Nanobody replacements against ribosome-binding factor A

A phenylalanine on a target loop, flanked by an aspartate and a histidine, marks the site where this nanobody is modelled to sit. The target is ribosome-binding factor A from Candidatus Tectomicrobia, possibly just one domain of it.

Target sequence: MTSYRPARVGELIQAELAQLLLKELKDPRLELTTISHVEVAPDFHHARVYISRMGSAEDQENALAGFQRATGFIRGRLGKRLKLRYVPKLEFVIDTGIAYGVRISSILNELVPQEQDDDPET

Starting nanobody: EVQLVESGGGLVQAGGSLRLSCVASGITISDDILAWYRQPPGNERDWVATIADDETYYADSVKGRFTVSRDNAKNTLYLQMNSLEPEDTATYYCWDFDNNIWGQGTLVTVSS

The predicted pose of the binder on its target:
């Protein structure tokens, strides 16, 4: 009997989604997108897929729409490739944590420590 | 042949307790990811609790009142429900993620 941990299911989905994005998803709205990570909910019925997309707010909205349109195809392919009897429902969101993290560490005034207000000047 | 059967539901007054059982036959569930869901009358099925390996997870609405556990020797999943409220009234289902199998449900009615 094989047991799954929540993080392992998320890692498997992330890896397969990245392959599908490269090889099978041809929607132009998905250009310049990457899969940052996948978080499987404790209900094992839902997963949040964090995507990174360089560009305007409109580009990000179009990318989300493209993924949303493809969700049925994506779940079907994940089921076959991962041999899962149930594939969690996918919610696609833009990964804003990377953007905020970079901004915080870049220092608004260039002179703050990393554990609080940090300052890069020094 | 392969099935999950819930039992232990019934009518209980607010503040009371019930223990639900989900017995598996035709499969062994000892290593599976298992969950409880509930469907209030006229509503969608809502997640209640999950047990995966030695870890347990709970919906905010039941945290501290409900406890999920399993007895591998009896091939059985349990849900201990304490401090029941009328809002807990629902048909309770067990779900085996690994096999994607649902039980038929057991009705819990909590009266005020």
């Amino acid at each position: 009997m094989t047991s799954y941990r929540p993080a392992r299911v998320g890692e498997l989905i992330q890896a397969e989604l990245a392959q599908l994005l490269l090889k099978e998803l041809k929607d132009p709205r998905l250009e310049l997108t990457t899969i940052s990570h996948v978080e499987v909910a404790p209900d094992f019925h839902h997963a949040r897929v964090y995507i990174s997309r360089m560009g305007s707010a409109e580009d990000q909205e179009n990318a989300l729409a493209g993924f949303q349109r493809a969700t049925g195809f994506i779940r079907g392919r994940l089921g076959k490739r991962l041999k899962l009897r149930y594939v969690p429902k996918l919610e696609f969101v833009i990964d804003t944590g990377i953007a905020y993290g970079v901004r915080i560490s870049s220092i608004l005034n260039e002179l703050v420590p990393q554990e609080q207000d940090d300052d890069p000047e020094t | 042949e392969v099935q999950l059967v819930e039992s232990g539901g019934g009518l209980v007054q607010a503040g009371g307790s019930l223990r639900l059982s989900c017995v598996a036959s035709g499969i062994t569930i000892s290593d599976d990811i298992l969950a409880w869901y509930r469907q209030p009358p006229g509503n969608e099925r809502d997640w209640v609790a999950t047990i995966a390996d030695d870890e347990t997870y709970y919906a905010d609405s039941v945290k501290g009142r409900f406890t999920v556990s399993r007895d591998n020797a009896k091939n059985t999943l349990y849900l201990q429900m304490n401090s029941l409220e009328p809002e807990d009234t629902a048909t309770y289902y067990c779900w085996d993620f690994d096999n994607n199998i649902w039980g038929q449900g057991t009705l819990v009615t909590v009266s005020s």

Nothing here is measured in a lab: every structure and every effect on binding is a computed prediction. Numbering runs sequentially along each chain, not by an antibody scheme. All replacements are in the nanobody, and each mutant is compared with the parent, the best design so far.

Mutant 1. Problem: D31S changes CDR1 Asp31, which grazes target Thr2 and Ser3, and N99Y changes CDR3 Asn99, which grazes target Arg85. True or false: the mutant is predicted to outperform the parent. Solution: True, and both replacements are kept. Ser31 brushes target Arg5, while Tyr99 rests against Arg85. An aromatic ring suits arginine's flat end, though either change could be responsible.

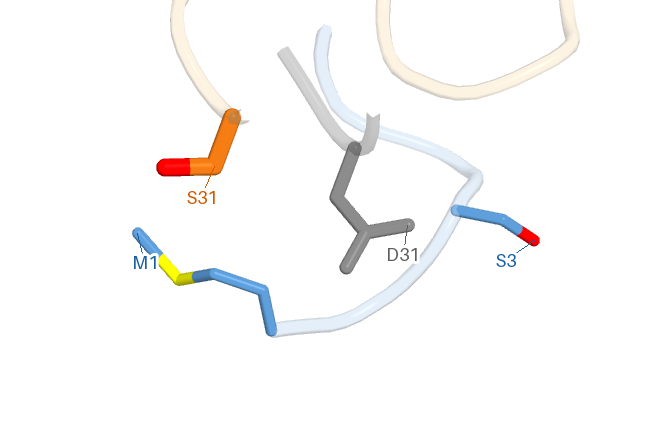
D31S near target Met1 and Ser3, with the old side chain gray, the new one orange and target residues blue. In every panel, a dashed line is a polar contact in that particular model; some don't hold up in repeat predictions, and the text doesn't count them.

Mutant 2. Problem: S31E changes Ser31, which brushes target Arg5, and F97V changes CDR3 Phe97, which lies against target Phe44, Leu84 and Tyr86. What is the expected binding outcome? Solution: Probably much diminished binding. No reliable pose emerges. Valine may be too small for that hydrophobic cluster, but Glu31 could share the blame.

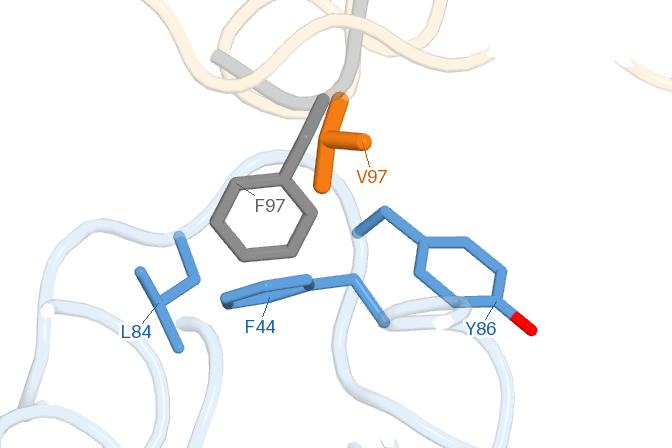
F97V with target Phe44, Leu84 and Tyr86.

Mutant 3. Problem: CDR2 Asp53 lightly touches target Thr2, Ser3 and Arg5. How would you describe the predicted impact of D53H on binding? Solution: Strongly negative, most likely. The nanobody cannot be placed with confidence. Such faint contacts explain little, though a negative charge near Arg5 may matter.

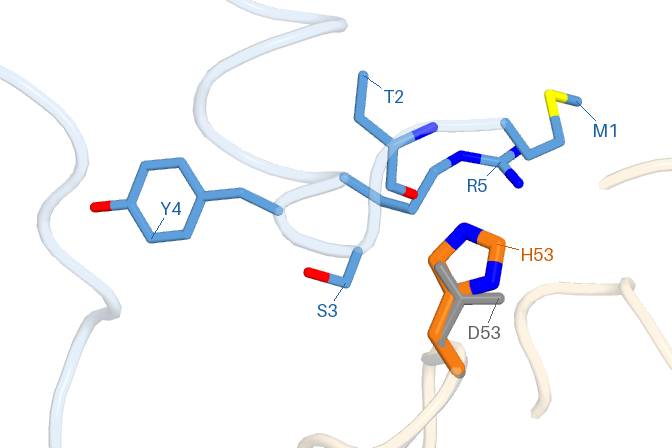
D53H, overlaid on the parent's pose, with target residues Met1 through Arg5.

Mutant 4. Problem: CDR2 Thr56 has no lasting contact with the target. True or false: T56Y is predicted to outperform the parent. Solution: False, the two roughly tie, and Thr56 stays. Tyr56 finds no steady partner either, so its ring presumably adds nothing to the interface.

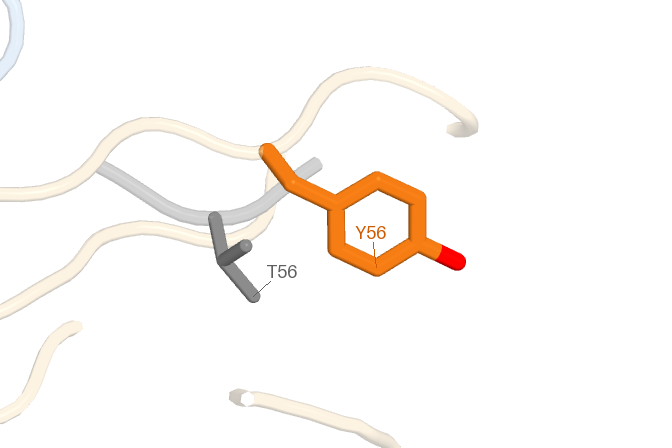
T56Y, with no target residue close enough to draw.

Mutant 5. Problem: F97L alone changes the ring that meets target Phe44, Leu84 and Tyr86. What is the expected binding outcome? Solution: Probably far weaker binding. The pose becomes uncertain. Leucine is hydrophobic too, so this cluster seems to need a broad aromatic face, which valine also lacks.

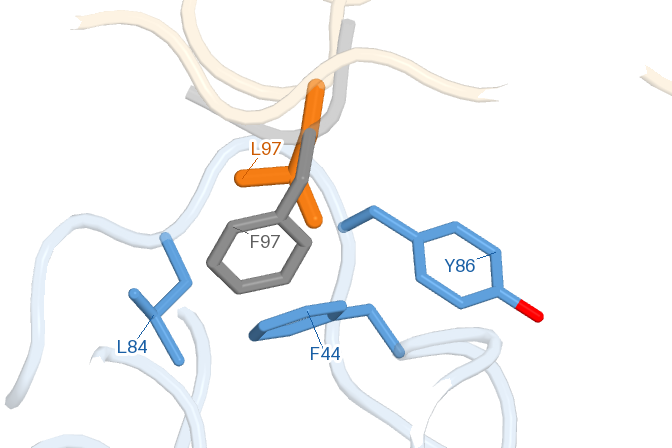
F97L with target Phe44, Leu84 and Tyr86.

Mutant 6. Problem: D53T puts threonine where Asp53 skims target Thr2, Ser3 and Arg5. What is its predicted impact on binding? Solution: Very negative, most likely. Again no dependable pose appears. Threonine is close to aspartate in size, which points to the missing charge more than to crowding.

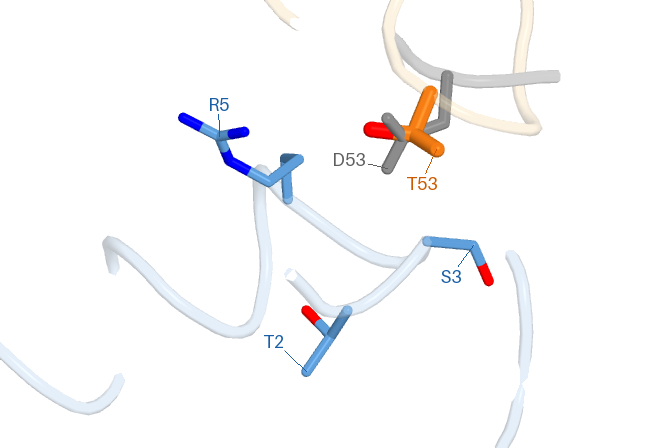
D53T, overlaid on the parent's pose, with target Thr2, Ser3 and Arg5.

Mutant 7. Problem: T50S changes CDR2 Thr50, which hydrogen-bonds to the target's Pro42 backbone and touches its Phe44. W95F changes CDR3 Trp95, which contacts target Phe44, His45 and Tyr86. True or false: the mutant is predicted to bind better. Solution: False, it falls far behind. No convincing complex forms. Both side chains shrink beside Phe44, possibly loosening the fit, but their effects cannot be separated.

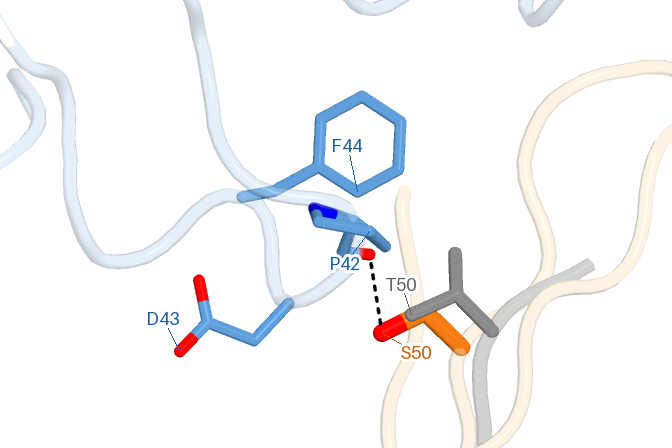
T50S with target Pro42, Asp43 and Phe44.

Mutant 8. Problem: In CDR2, A52G changes Ala52, which leans on target Arg5, and Y57A changes Tyr57, which covers target Pro6 and Pro42. What is the expected binding outcome? Solution: Probably greatly diminished binding. The placement is unreliable. Prolines stack well against aromatic rings, so losing the tyrosine may be costly, while glycine may also slacken the loop.

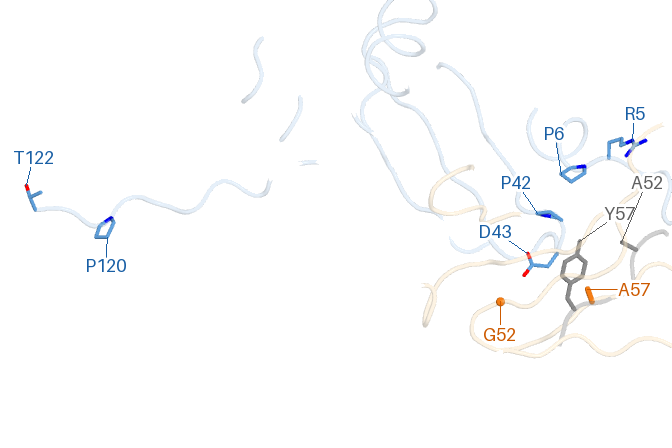
Y57A and A52G with target residues including Arg5, Pro6, Pro42 and Asp43.

Mutant 9. Problem: D54G changes CDR2 Asp54, which has no steady target partner. N100D changes CDR3 Asn100, which touches target Arg85 and Tyr86 and hydrogen-bonds to the Arg85 backbone. How would you describe the predicted impact on binding? Solution: Negative, most likely. Gly54 remains out of contact, and Asp100 keeps the packing but loses the hydrogen bond, perhaps because aspartate lacks asparagine's donor group. Nanobody Ala52 gains contact with target Phe44, but framework Tyr37 and Trp102 let go of target His45. Either replacement could contribute.

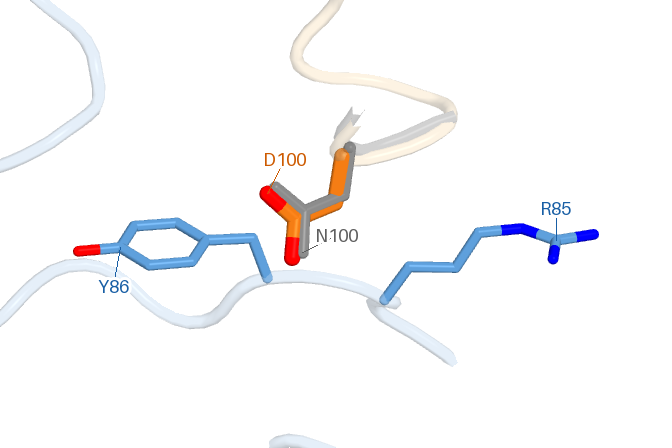
N100D with target Arg85 and Tyr86.

Mutant 10. Problem: F97W puts tryptophan where Phe97 meets target Phe44, Leu84 and Tyr86. True or false: the mutant is predicted to outperform the parent. Solution: True, and it becomes the parent. Trp97 keeps those partners, reaches target Val9, and hydrogen-bonds to the backbone of Phe44 and Tyr86. The pose shifts, bringing nanobody Asp53 against target Arg5 and nanobody Tyr57 against target Tyr4. The larger ring system, with its hydrogen-bond donor, apparently fills the site more completely.

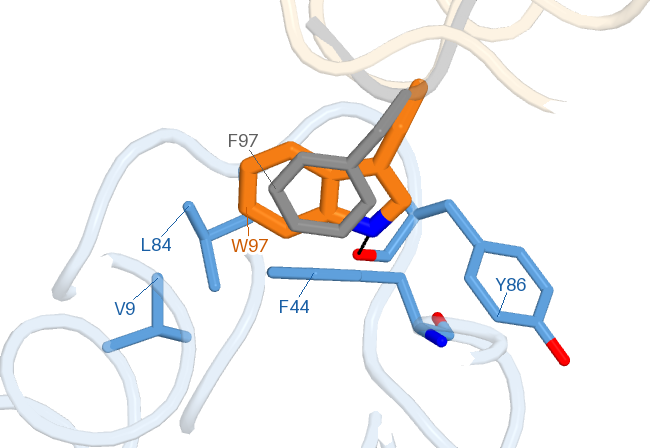
F97W with target Val9, Phe44, Leu84 and Tyr86.

Mutant 11. Problem: Tyr57 now rests on target Tyr4 and Pro42. What is the expected binding outcome of Y57W? Solution: Probably unchanged binding, so the parent stands. Trp57 keeps Pro42 and trades Tyr4 for Pro6, while nanobody Asp53 stops packing against target Arg5. Either aromatic ring seems adequate here.

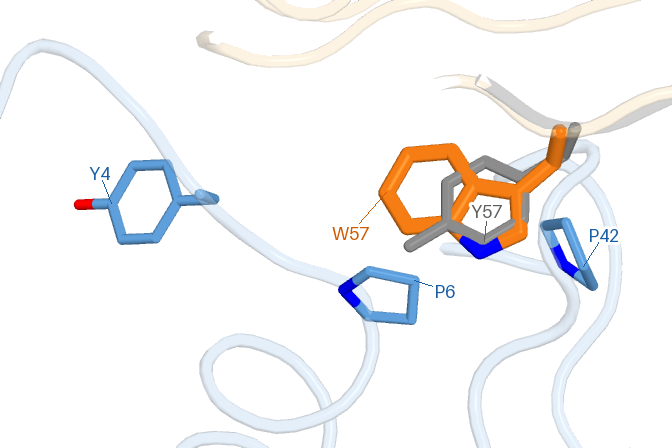
Y57W with target Tyr4, Pro6 and Pro42.

Mutant 12. Problem: Y57T changes Tyr57, on target Tyr4 and Pro42. W97F changes Trp97, with its backbone hydrogen bonds and its packing against target Val9, Phe44, Leu84 and Tyr86. What is the predicted impact on binding? Solution: Severely negative, most likely. The pose moves, Thr57 only grazes Pro42, and Phe97 holds just Phe44. Nanobody Ala52 and Asp53 lose their grip on target Arg5, including Asp53's salt bridge. Giving up tryptophan probably accounts for part of this, and the missing ring at 57 may add to it.

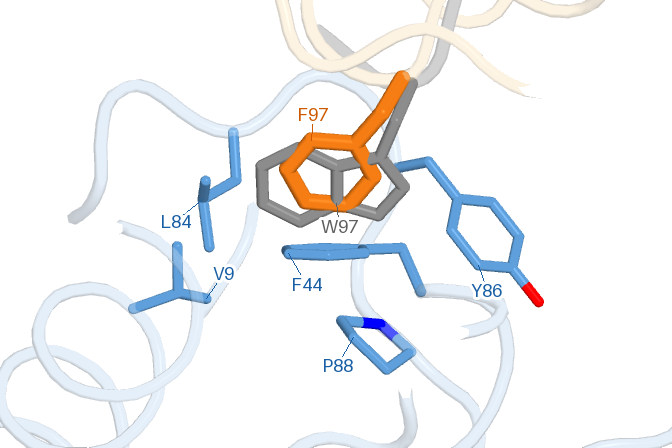
W97F, with the parent overlaid on the mutant's pose, among target Val9, Phe44, Leu84, Tyr86 and Pro88.

Mutant 13. Problem: I33V changes CDR1 Ile33, which contacts target Arg5 and Phe44, and Y57W changes Tyr57, on target Tyr4 and Pro42. True or false: the mutant is predicted to bind better. Solution: True, and both replacements carry forward. Val33 keeps the same partners, and Trp57 covers target Pro6 and Pro42. Nanobody Asp53 loses its packing against Arg5, and nanobody Trp97 its hydrogen bond to Phe44. Since Y57W alone ties, the gain seems to need Val33, alone or in combination, though the contacts do not show why.

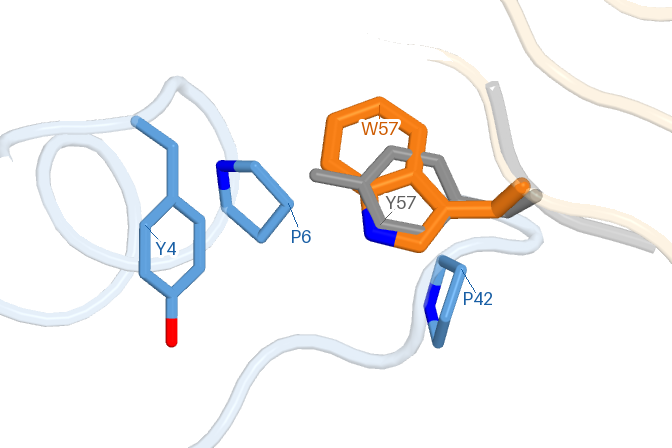
Y57W with target Tyr4, Pro6 and Pro42.

Mutant 14. Problem: V33F changes Val33, beside target Arg5 and Phe44. N100H changes Asn100, which touches target Tyr86 and Arg85 and bonds to the latter's backbone. What is the expected binding outcome? Solution: Probably much poorer binding. No trustworthy pose results. Phenylalanine may crowd a space that suits valine or isoleucine, or histidine may spoil the hydrogen bond.

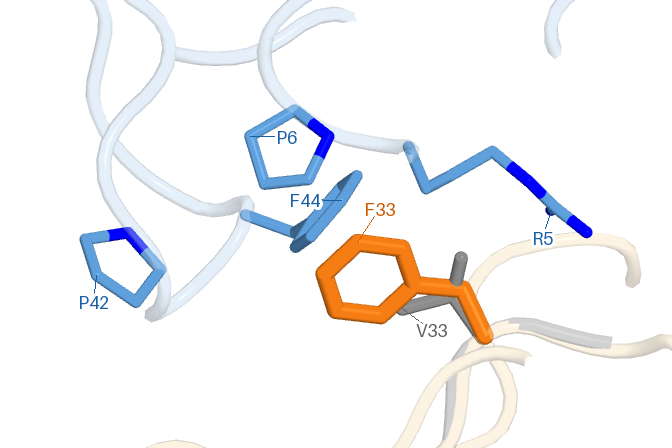
V33F, overlaid on the parent's pose, with target Arg5, Pro6, Pro42 and Phe44.

Mutant 15. Problem: W57A changes Trp57, over target Pro6 and Pro42, and W95H changes Trp95, against target Phe44, His45 and Tyr86. How would you describe the predicted impact on binding? Solution: Strongly negative, most likely. The nanobody has no clear placement. Lost aromatic surface is a plausible cause, though neither replacement is tested alone.

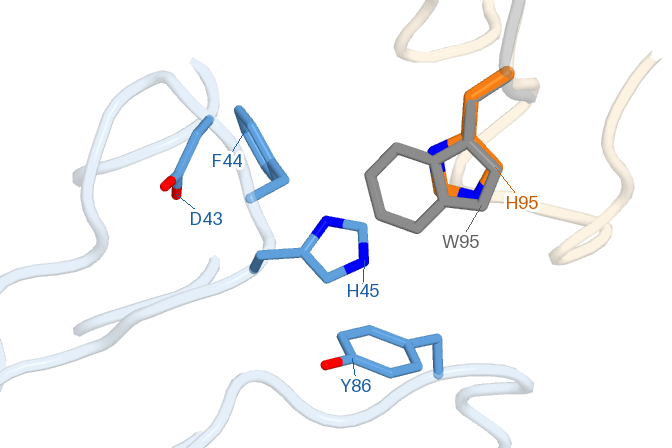
W95H, overlaid on the parent's pose, with target Asp43, Phe44, His45 and Tyr86.

Mutant 16. Problem: D32N changes CDR1 Asp32, which skims target Arg5. T50L changes Thr50, which touches target Phe44 and bonds to the target's Pro42 backbone. True or false: the mutant is predicted to outperform the parent. Solution: False, it does far worse. The complex cannot be modelled with confidence. Leucine lacks threonine's hydroxyl, and asparagine removes a negative charge near Arg5, so either could be at fault.

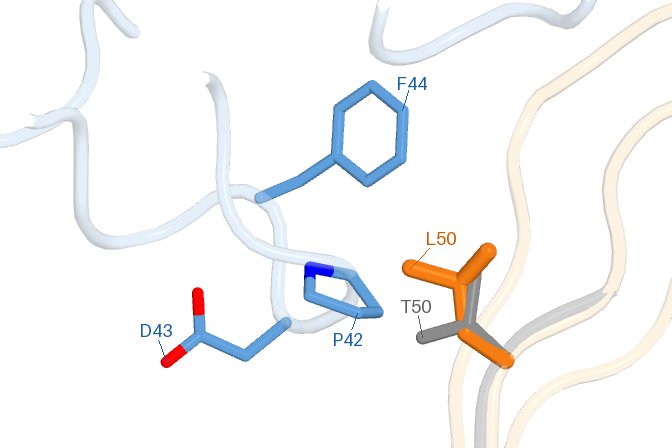
T50L, overlaid on the parent's pose, with target Pro42, Asp43 and Phe44.

Mutant 17. Problem: Asp53 forms a salt bridge with target Arg5. What is the expected binding outcome of D53S? Solution: Probably sharply diminished binding. Ser53 has no steady partner, the pose shifts, and nanobody Ser31, Val33 and Ala52 all lose contact with Arg5. Histidine, threonine and serine all fare badly here, suggesting that the negative charge anchors this edge of the interface.

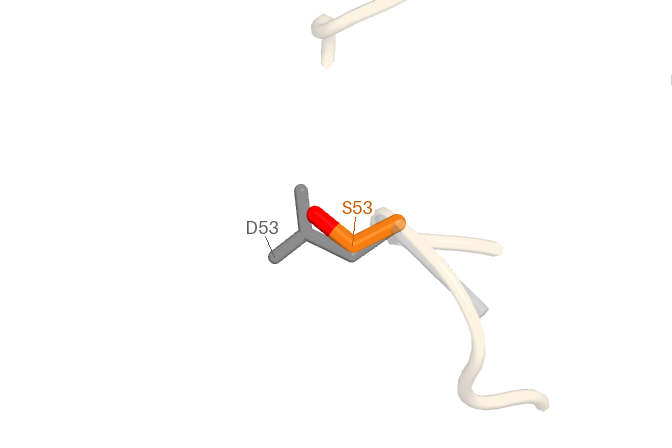
D53S, with the parent overlaid on the mutant's pose and no target residue close enough to draw.

The best design overall is mutant 13, carrying D31S, I33V, Y57W, F97W and N99Y. Its modelled interface is confident, and it is predicted to bind far better than the starting nanobody.

Final sequence: EVQLVESGGGLVQAGGSLRLSCVASGITISSDVLAWYRQPPGNERDWVATIADDETWYADSVKGRFTVSRDNAKNTLYLQMNSLEPEDTATYYCWDWDYNIWGQGTLVTVSS

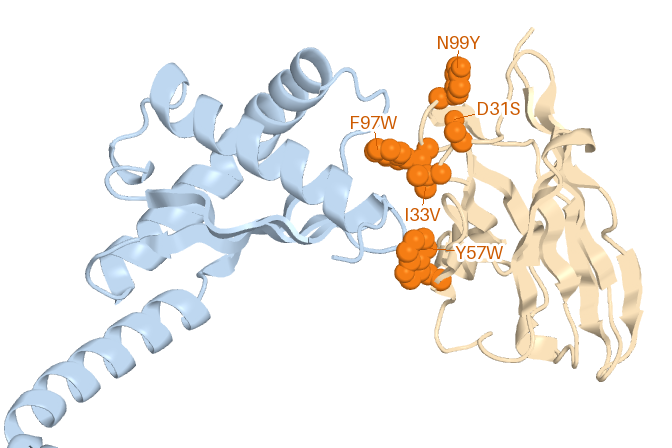
The final complex, with the target pale blue, the nanobody pale orange and side chains that differ from the start as orange spheres.

The predictions favor a binder that surrounds target Phe44 with large aromatics: tryptophan at 97, reaching target Val9, Leu84 and Tyr86, and probably tryptophan at 95. Target Arg5 calls for aspartate at 53, with compact Val33 and Ala52 nearby, and target Pro42 suits tyrosine or tryptophan at 57. Thr50 and Asn100 supply hydrogen bonds to the target backbone, and Tyr99 lies against target Arg85. Framework Tyr37, Trp47 and Trp102, never varied, hold the target loop from Pro42 to His45.

The clearest things to avoid are aliphatic side chains at 97 and an uncharged residue at 53. On the less certain evidence of paired replacements, the predictions also disfavor shrinking 57 or 95, putting a bulky ring at 33, and replacing Thr50 or Asn100.